The target is NAD-dependent DNA ligase from Bacillales, possibly just one domain of it: MINKDNSEIIFFSDPVENLTHPFYKKQIVFTGALSTMTRSEASKQVKAYGGYLQGAVTQHTDFVVLGNKRRGISAKQHKAEQLIREGQDIQILIEDDFLWLISIPKKDDK

The starting design is a 75-residue minibinder: QEVALDVAPFSDEELVEYLAEAFGLSAAETEELRRAVIRFGRRRDSNMLSSAVEKVLEGDEERYRRGVERLRRLQ

Structure prediction before any mutation:
């Protein structure tokens, strides 16, 4: 049993460079081709934000990104949906969600 | 500095209004924040809402800093 109520604390860091990106230290799985960029380009974006790419969906996966050119529901998407029903903290993102997340302004190098 | 905001008592609409006031968001910016809250929800980890606010502000660090200060005062 996983109980996460009463623990919804959001941190707003000042200065803004201390704010970490939602992908930081998160495990991301891609399924289906993206329509806007190559997998290599998408992978570089994830890594630039400190995220980790995985080839398979597990209980440790944080995000599953569905490429816009996917055909039907992939095995990876089915696995993610199963794990979500079991209470795992996985979020399925469509390609537009991914694009919105990587459009968040990058922090300056120090 | 960092502000910890407990969002459990807020409905999605209340949260959007609270953040819009704190960060001085325009109507258009508030609508973008509302869509982000609906799309991503209240992530069970800490960074999604704060990143959404930064995105809505398009990286305007001064507005972000002032909003964080207002949130601190409202705690």
């Amino acid at each position: 049993m996983i109980n996460k109520d009463n623990s919804e604390i959001i941190f707003f860091s000042d200065p803004v460079e201390n704010l970490t990106h939602p992908f930081y230290k998160k495990q991301i799985v891609f399924t289906g081709a993206l329509s806007t960029m190559t997998r290599s380009e998408a992978s570089k974006q994830v890594k630039a934000y400190g995220g980790y790419l995985q080839g398979a969906v597990t209980q440790h996966t944080d995000f599953v990104v569905l490429g816009n050119k996917r055909r039907g529901i992939s095995a990876k998407q089915h696995k993610a949906e199963q794990l979500i029903r079991e209470g795992q903290d996985i979020q399925i993102l469509i390609e537009d969600d991914f694009l919105w997340l990587i459009s968040i302004p990058k922090k300056d190098d120090k | 500095q960092e502000v910890a905001l407990d969002v459990a008592p807020f409905s999605d609409e209340e949260l959007v209004e609270y953040l819009a006031e704190a960060f001085g968001l325009s109507a258009a910016e508030t609508e973008e924040l509302r869509r982000a809250v609906i799309r991503f929800g209240r992530r069970r980890d800490s960074n999604m809402l704060s990143s959404a606010v930064e995105k809505v502000l398009e990286g305007d660090e001064e507005r972000y800093r002032r909003g964080v200060e207002r949130l601190r005062r409202l705690q």

The binder's short opening strand pairs with the target's backbone from Glu8 to Phe12. Its helices surround target Phe12, reach Val16 and Leu19, and cover a greasy patch made of Pro22, Phe63, Trp100 and Leu101. At the rim, binder arginines meet the target's Glu8, Asp89 and Asp97.

Every structure and binding outcome here is computed, and none has been tested by experiment. Each variant carries a few swaps in the binder and is compared with the baseline, the best design so far.

Would Leu5→Gln, Asp6→Glu and Ala52→Glu change how the binder binds? Yes, it is predicted to bind far more weakly, with no reliable pose. In the baseline, Leu5 rests on target Phe12, Asp6 on target Ile9 and Ala52 on target Trp100. Polar groups probably suit the aromatic rings poorly.

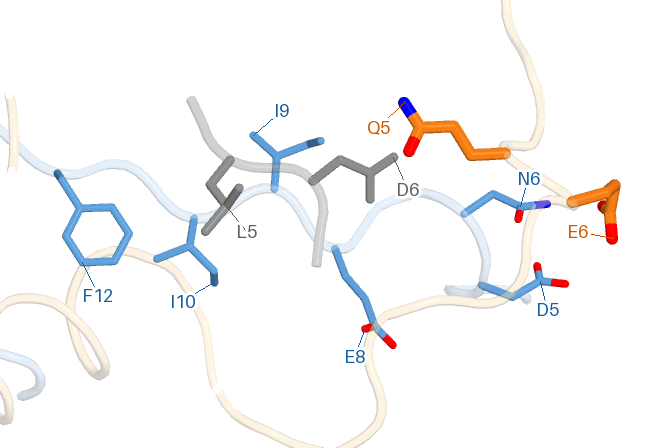
Leu5→Gln and Asp6→Glu overlaid on the earlier pose near target Ile9, Ile10 and Phe12, with old side chains gray, new ones orange and target residues blue. Each close-up shows one of several predicted models, with close polar atoms joined by dashes; a bond that most other predictions lack is treated as absent in the text.

Which binds more tightly, the Arg44→Tyr, Lys55→His variant or the baseline? The baseline, by a wide predicted margin, and the variant's placement is uncertain. Arg44 has no steady partner, but Lys55 stretches along the target's Trp100, Ser103, Ile104 and Pro105, a span that histidine may be too short to cover.

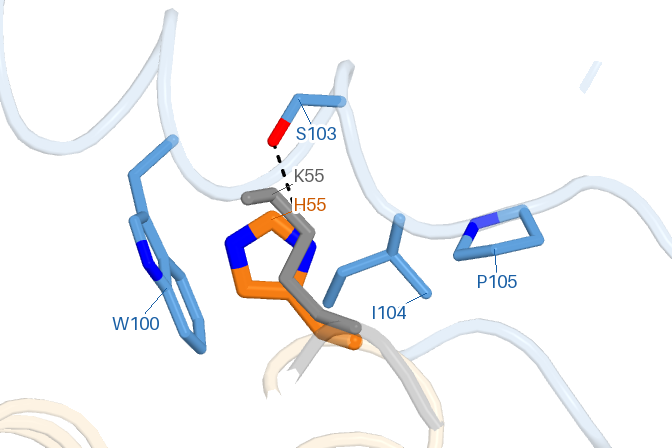
Lys55→His beside target Trp100, Ser103, Ile104 and Pro105.

Are Arg42→Val and Tyr64→Phe bad news for binding? Yes, predicted binding suffers, and no dependable pose emerges. Valine cannot make Arg42's salt bridge to target Glu8, and phenylalanine lacks the hydroxyl Tyr64 offers the backbone of target Ser13. Either loss could matter.

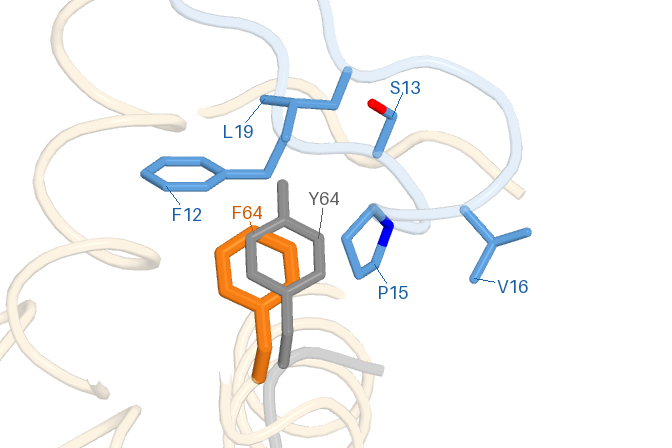
Tyr64→Phe near target Ser13, Val16 and Leu19.

Do Arg39→Pro and Arg42→Met loosen the binder's hold? Yes, the modelled hold is greatly reduced, leaving the pose unresolved. The swaps remove the charges that pair with target Asp97 and Glu8, and proline may also disrupt the binder's second helix.

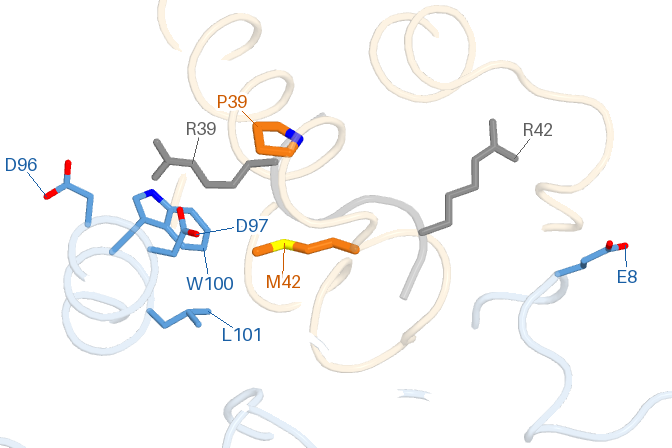
Arg39→Pro and Arg42→Met with target Glu8, Asp97 and Trp100.

Would Ala8→Ile and Ala36→Leu make any difference? Yes, weaker binding is expected. Ala8 only grazes target Glu8, whereas isoleucine leans on target Ser7. Leu36 meets target Trp100 as alanine does, but binder Lys55 slips off target Ser103 and Ile104, perhaps because the extra bulk shifts the helices.

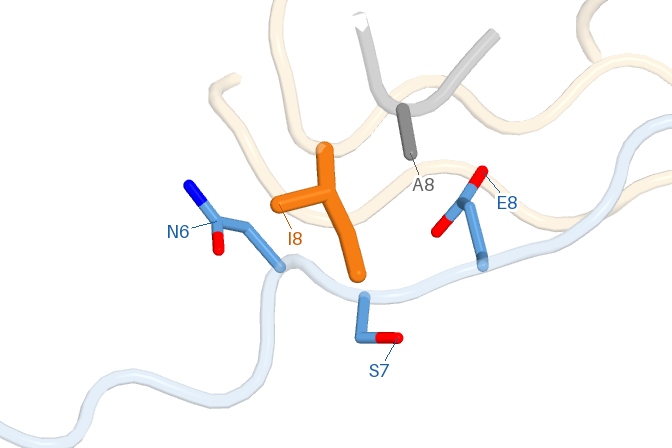
Ala8→Ile beside target Asn6, Ser7 and Glu8.

Compare Phe23→Val plus Tyr64→Lys with the baseline: which binds better? The baseline is predicted to, by far, and the variant cannot be placed with confidence. Phe23 helps enclose target Phe12, where valine might leave a gap. Lysine gives up the ring Tyr64 lays against target Val16 and Leu19.

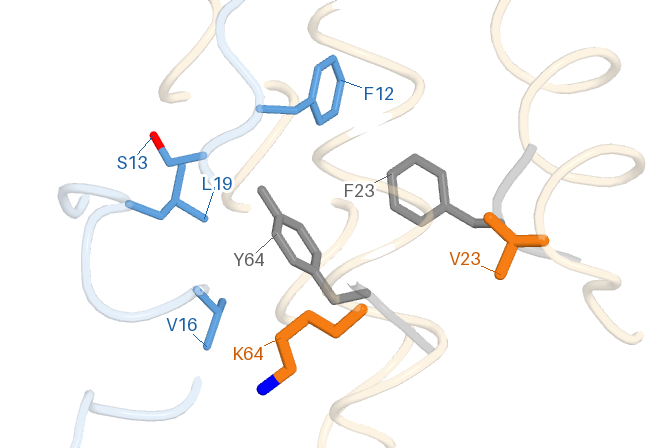
Tyr64→Lys and Phe23→Val overlaid on the earlier pose near target Phe12, Ser13, Val16 and Leu19.

Is the trio Arg43→Lys, Met48→Arg and Val68→Asn bad news? Yes, computed binding falls steeply, with no trustworthy pose. Arg43 pairs with target Asp89, Val68 touches target Phe12 and Asp14, and Met48 nestles among target Pro22, Phe63 and Leu101. A charge in that oily pocket is a likely culprit, though it is not tested alone.

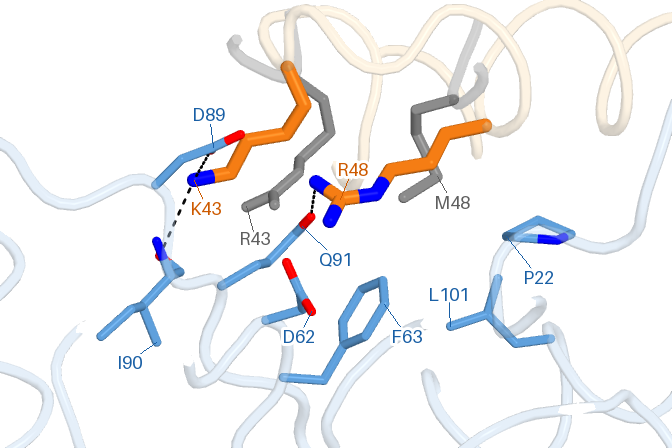
Arg43→Lys and Met48→Arg near target Pro22, Phe63, Asp89 and Leu101.

Do Ser50→Asp and Ser51→Tyr reduce the binder's hold? No, the predicted hold becomes firmer. Both sit in the third helix. Ser50 hydrogen-bonds to the backbone of target Phe11, while aspartate instead bonds to target Ser13 and its backbone. Ser51 touches target Pro22 and Ile104, while tyrosine spreads over target His21, Pro22, Trp100 and Leu101 and bonds to Leu101's backbone. Binder Arg72 also gains a salt bridge to target Asp14. The larger side chains seem to fill space the serines leave open, and both join the baseline.

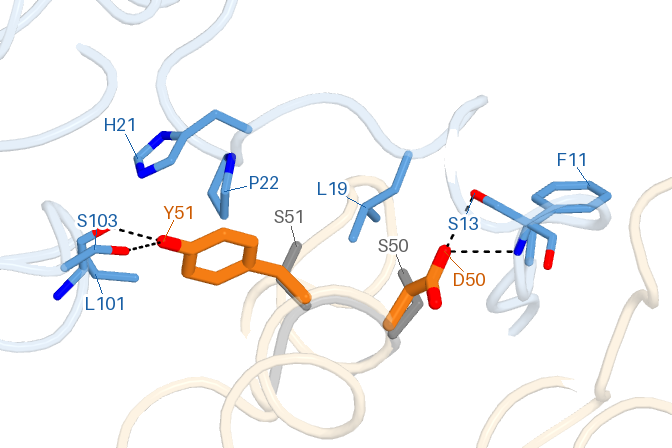
Ser51→Tyr and Ser50→Asp among target Ser13, His21, Pro22 and Leu101.

Would Lys55→Arg and Tyr64→Arg leave the binder binding any differently? Yes, more strongly, the prediction says. Arg55 still lies on target Trp100 and bonds to its backbone, though it drops lysine's bond to target Ser103. Arg64 keeps tyrosine's bond to the target's Ser13 backbone and its contact with Val16. Such similar contacts do not explain the gain. Both arginines are carried forward.

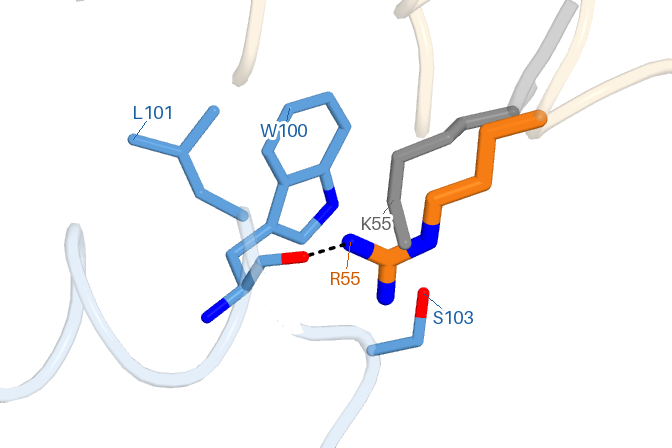
Lys55→Arg beside target Trp100, Leu101 and Ser103.

Which binds more tightly, the Leu19→Ile, Asp45→Thr variant or this baseline? The baseline, by a large computed margin. Isoleucine keeps leucine's contact with target Phe12, and threonine turns a like-charge encounter with target Asp89 into a hydrogen bond. That looks helpful, yet binder Arg43 leaves target Phe63, and little else accounts for the drop.

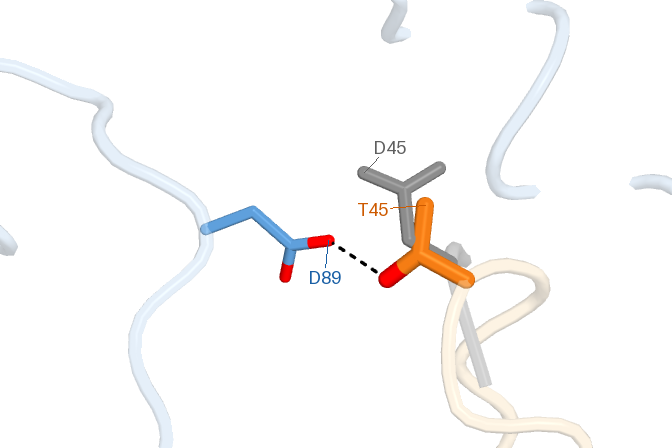
Asp45→Thr beside target Asp89.

Do Leu5→Ile, Ala36→Leu and Arg39→Gln spell trouble? Yes, predicted binding suffers badly. Ile5 preserves the strand pairing, but Leu36 loses alanine's contact with target Trp100, and Gln39 offers target Asp97 only a hydrogen bond in place of a salt bridge. Binder Asp50 and Arg72 also lose bonds to target Ser13 and Asp14, so the cost may be widely shared.

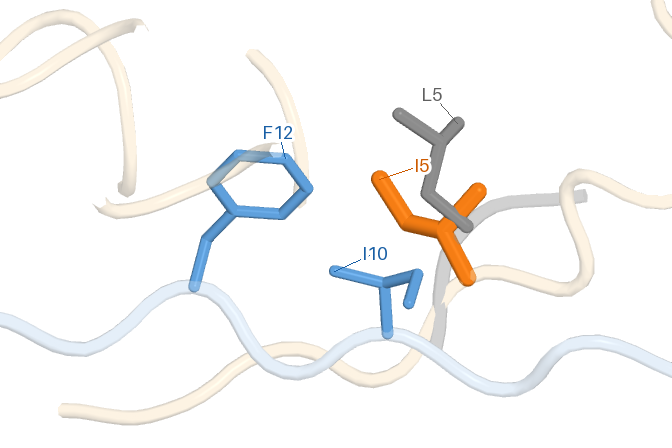
Leu5→Ile beside target Ile10 and Phe12.

Do Ala8→Phe and Arg44→Asn weaken the grip? Yes, the modelled grip is reduced. Phenylalanine extends alanine's contact with target Glu8 to Asn6 and Ser7, while position 44 moves from target Ser7 to Ile10. A greasy ring probably earns little on such a polar loop.

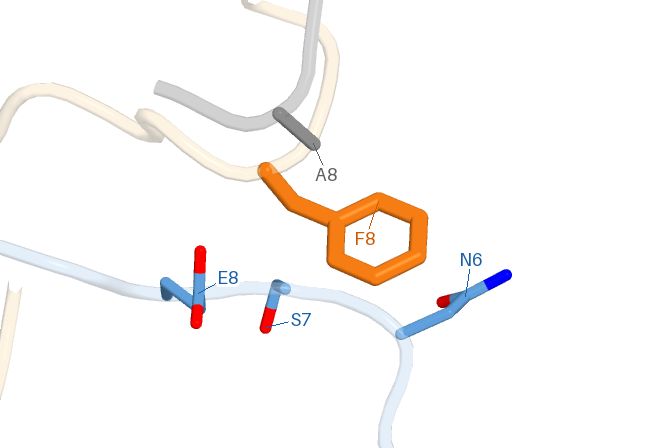
Ala8→Phe against target Asn6, Ser7 and Glu8.

Would Asp6→Glu and Ala36→Met alter binding? Yes, it is expected to be much weaker. Asp6 rests on target Ile9, which glutamate merely brushes. Met36 still touches target Trp100, but binder Asp50 and Arg72 lose their bonds to target Ser13 and Asp14. Added length may nudge the binder out of position.

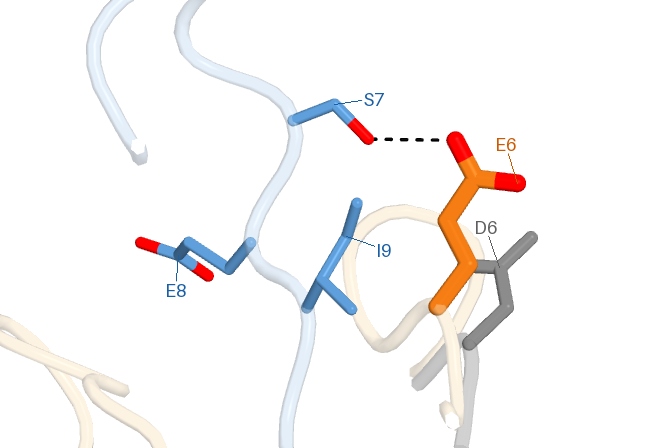
Asp6→Glu near target Ser7, Glu8 and Ile9.

Set Val3→Phe, Val7→Lys and Glu32→Phe against the baseline: which binds better? The baseline, far better in the prediction. The pose shifts, and the valines' backbone bonds to target Phe12 and Glu8 disappear. Phe3 lands on target Ile10, and Lys7 finds no lasting partner. Phe32 engages target Trp100 more fully than glutamate does, apparently without making up for the disturbed strand.

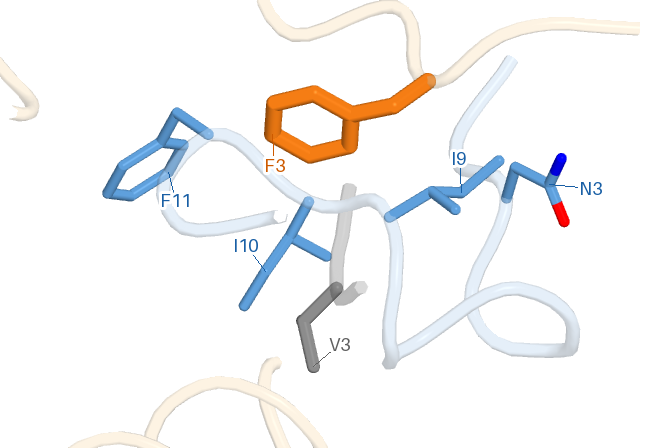
Val3→Phe near target Ile9, Ile10 and Phe11, with the old binder overlaid on the new pose.

Are Arg44→Asn and Arg64→Gln bad news? Yes, computed binding drops sharply. Asn44 loses arginine's contact with target Ser7. Gln64 still bonds to the target's Ser13 backbone but moves from Val16 to Pro15, and binder Asp50 loses a bond to Ser13. That backbone bond from position 64 seems insufficient by itself.

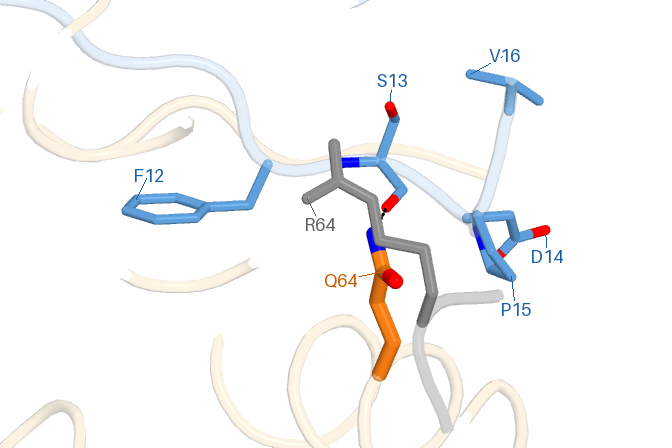
Arg64→Gln near target Ser13, Pro15 and Val16.

Do Arg44→Phe, Tyr51→Phe and Arg72→Lys reduce the hold? Yes, the predicted hold is far weaker. Phe44 stays on target Ser7. Phe51 keeps tyrosine's packing but, lacking a hydroxyl, loses the bonds to target Leu101 and Ser103, while Lys72 misses the bridge to target Asp14. The lost polar links are the likeliest cause.

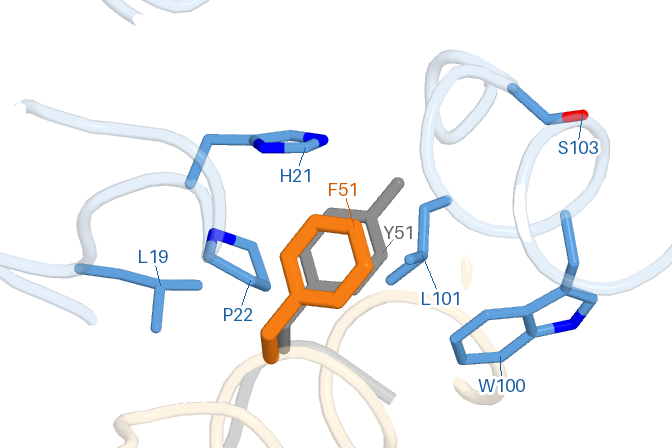
Tyr51→Phe among target His21, Pro22, Leu101 and Ser103.

Would Ala8→Met and Arg72→His change anything? Yes, much weaker binding is predicted. Position 8 moves from target Glu8 to Ser7, and histidine, shorter than arginine and mostly neutral, makes no bridge to target Asp14. Binder Asp50 again loses a bond to target Ser13, hinting that these neighbouring links support each other.

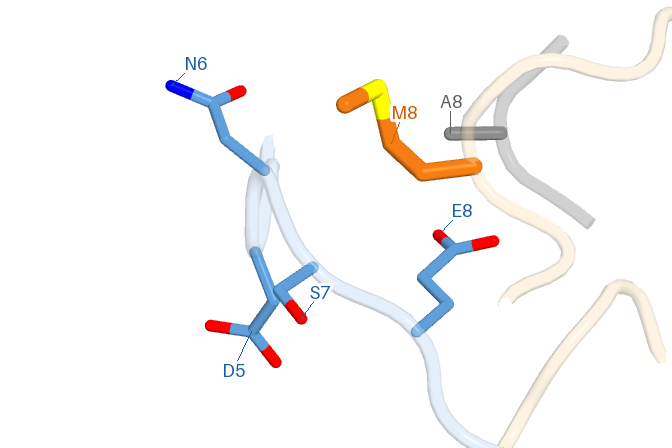
Ala8→Met near target Asn6, Ser7 and Glu8.

Which binds more tightly, the Leu5→Val, Asn47→Asp, Glu54→Tyr variant or the baseline? The variant is predicted to. Valine, well suited to strands, keeps leucine's pairing with target Ile10 and contact with Phe12. Asp47 touches target Thr20 without asparagine's bond to its backbone. Tyr54 covers target Val16 and Leu19, as glutamate does, and also reaches Ile104. A ring plausibly suits that greasy surface, though the swaps share the credit. All three enter the baseline.

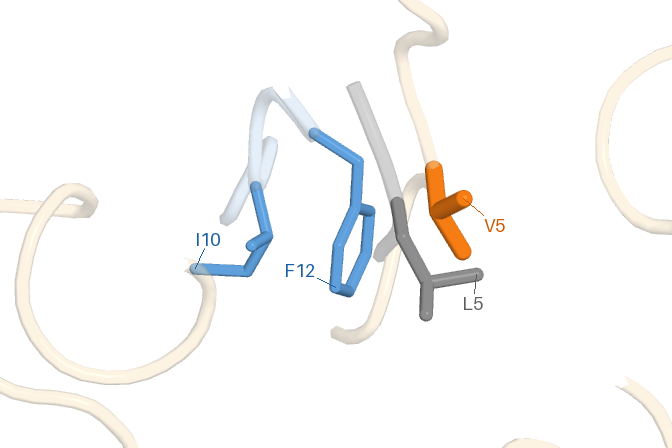
Leu5→Val beside target Ile10 and Phe12.

Are Asp50→Glu and Val53→Glu bad news for binding? Yes, modelled binding suffers greatly. Glu50 keeps aspartate's bond to the backbone of target Ser13 but loses the other bond to that serine. Glu53 presses a charge against target Phe12, which valine only skims, and binder Tyr54 leaves target Ile104. Both the extra length and the charge probably fit poorly.

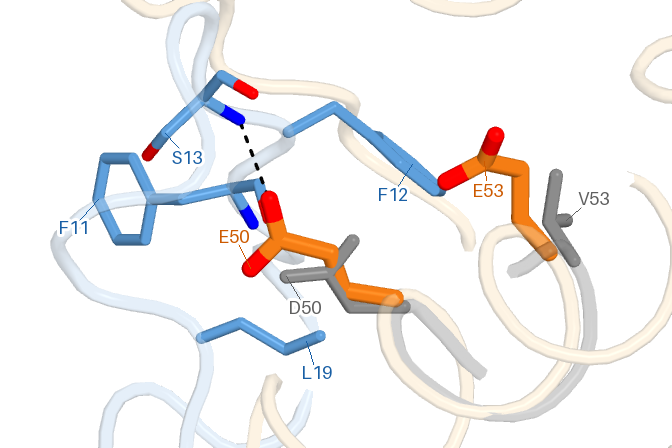
Asp50→Glu and Val53→Glu near target Phe12, Ser13 and Leu19.

The best design combines Leu5→Val, Asn47→Asp, Ser50→Asp, Ser51→Tyr, Glu54→Tyr, Lys55→Arg and Tyr64→Arg. It is predicted to bind far better than the start, with a confidently modelled interface: QEVAVDVAPFSDEELVEYLAEAFGLSAAETEELRRAVIRFGRRRDSDMLDYAVYRVLEGDEERRRRGVERLRRLQ

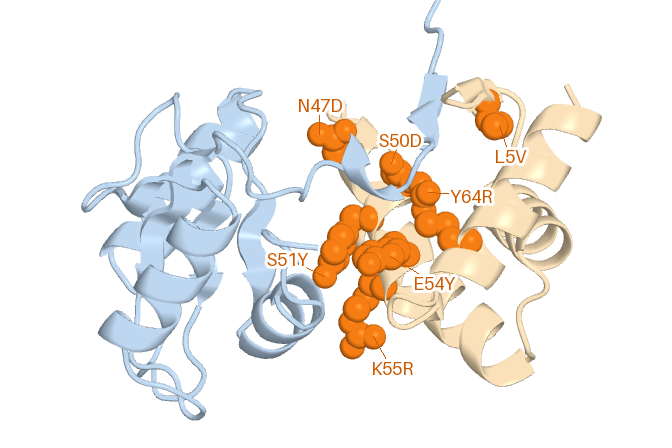
The whole final complex, with the target pale blue, the binder pale orange and the side chains that differ from the start as orange spheres.

What does this target want from a binder? Because swaps always come in groups, preferences at single positions remain inferences. The predictions favor a strand paired with the target's backbone, with valines at binder positions 3, 5 and 7. They favor nonpolar cover for target Phe12 from binder Leu19, Phe23 and Leu71, and Met48 in the pocket by target Phe63. Tyrosine suits binder position 51, where it both packs and bonds to the target's Leu101 backbone, and position 54, over target Val16, Leu19 and Ile104.

For polar contacts, they favor binder Asp50 and Arg64 at target Ser13, and Arg55 along target Trp100. Binder arginines at 39, 42, 43 and 72 match the target's Asp97, Glu8, Asp89 and Asp14, respectively. The predictions count against bulk at binder positions 8 and 36, new charges at 48, 52 and 53, and replacing those salt-bridging arginines with shorter or neutral side chains.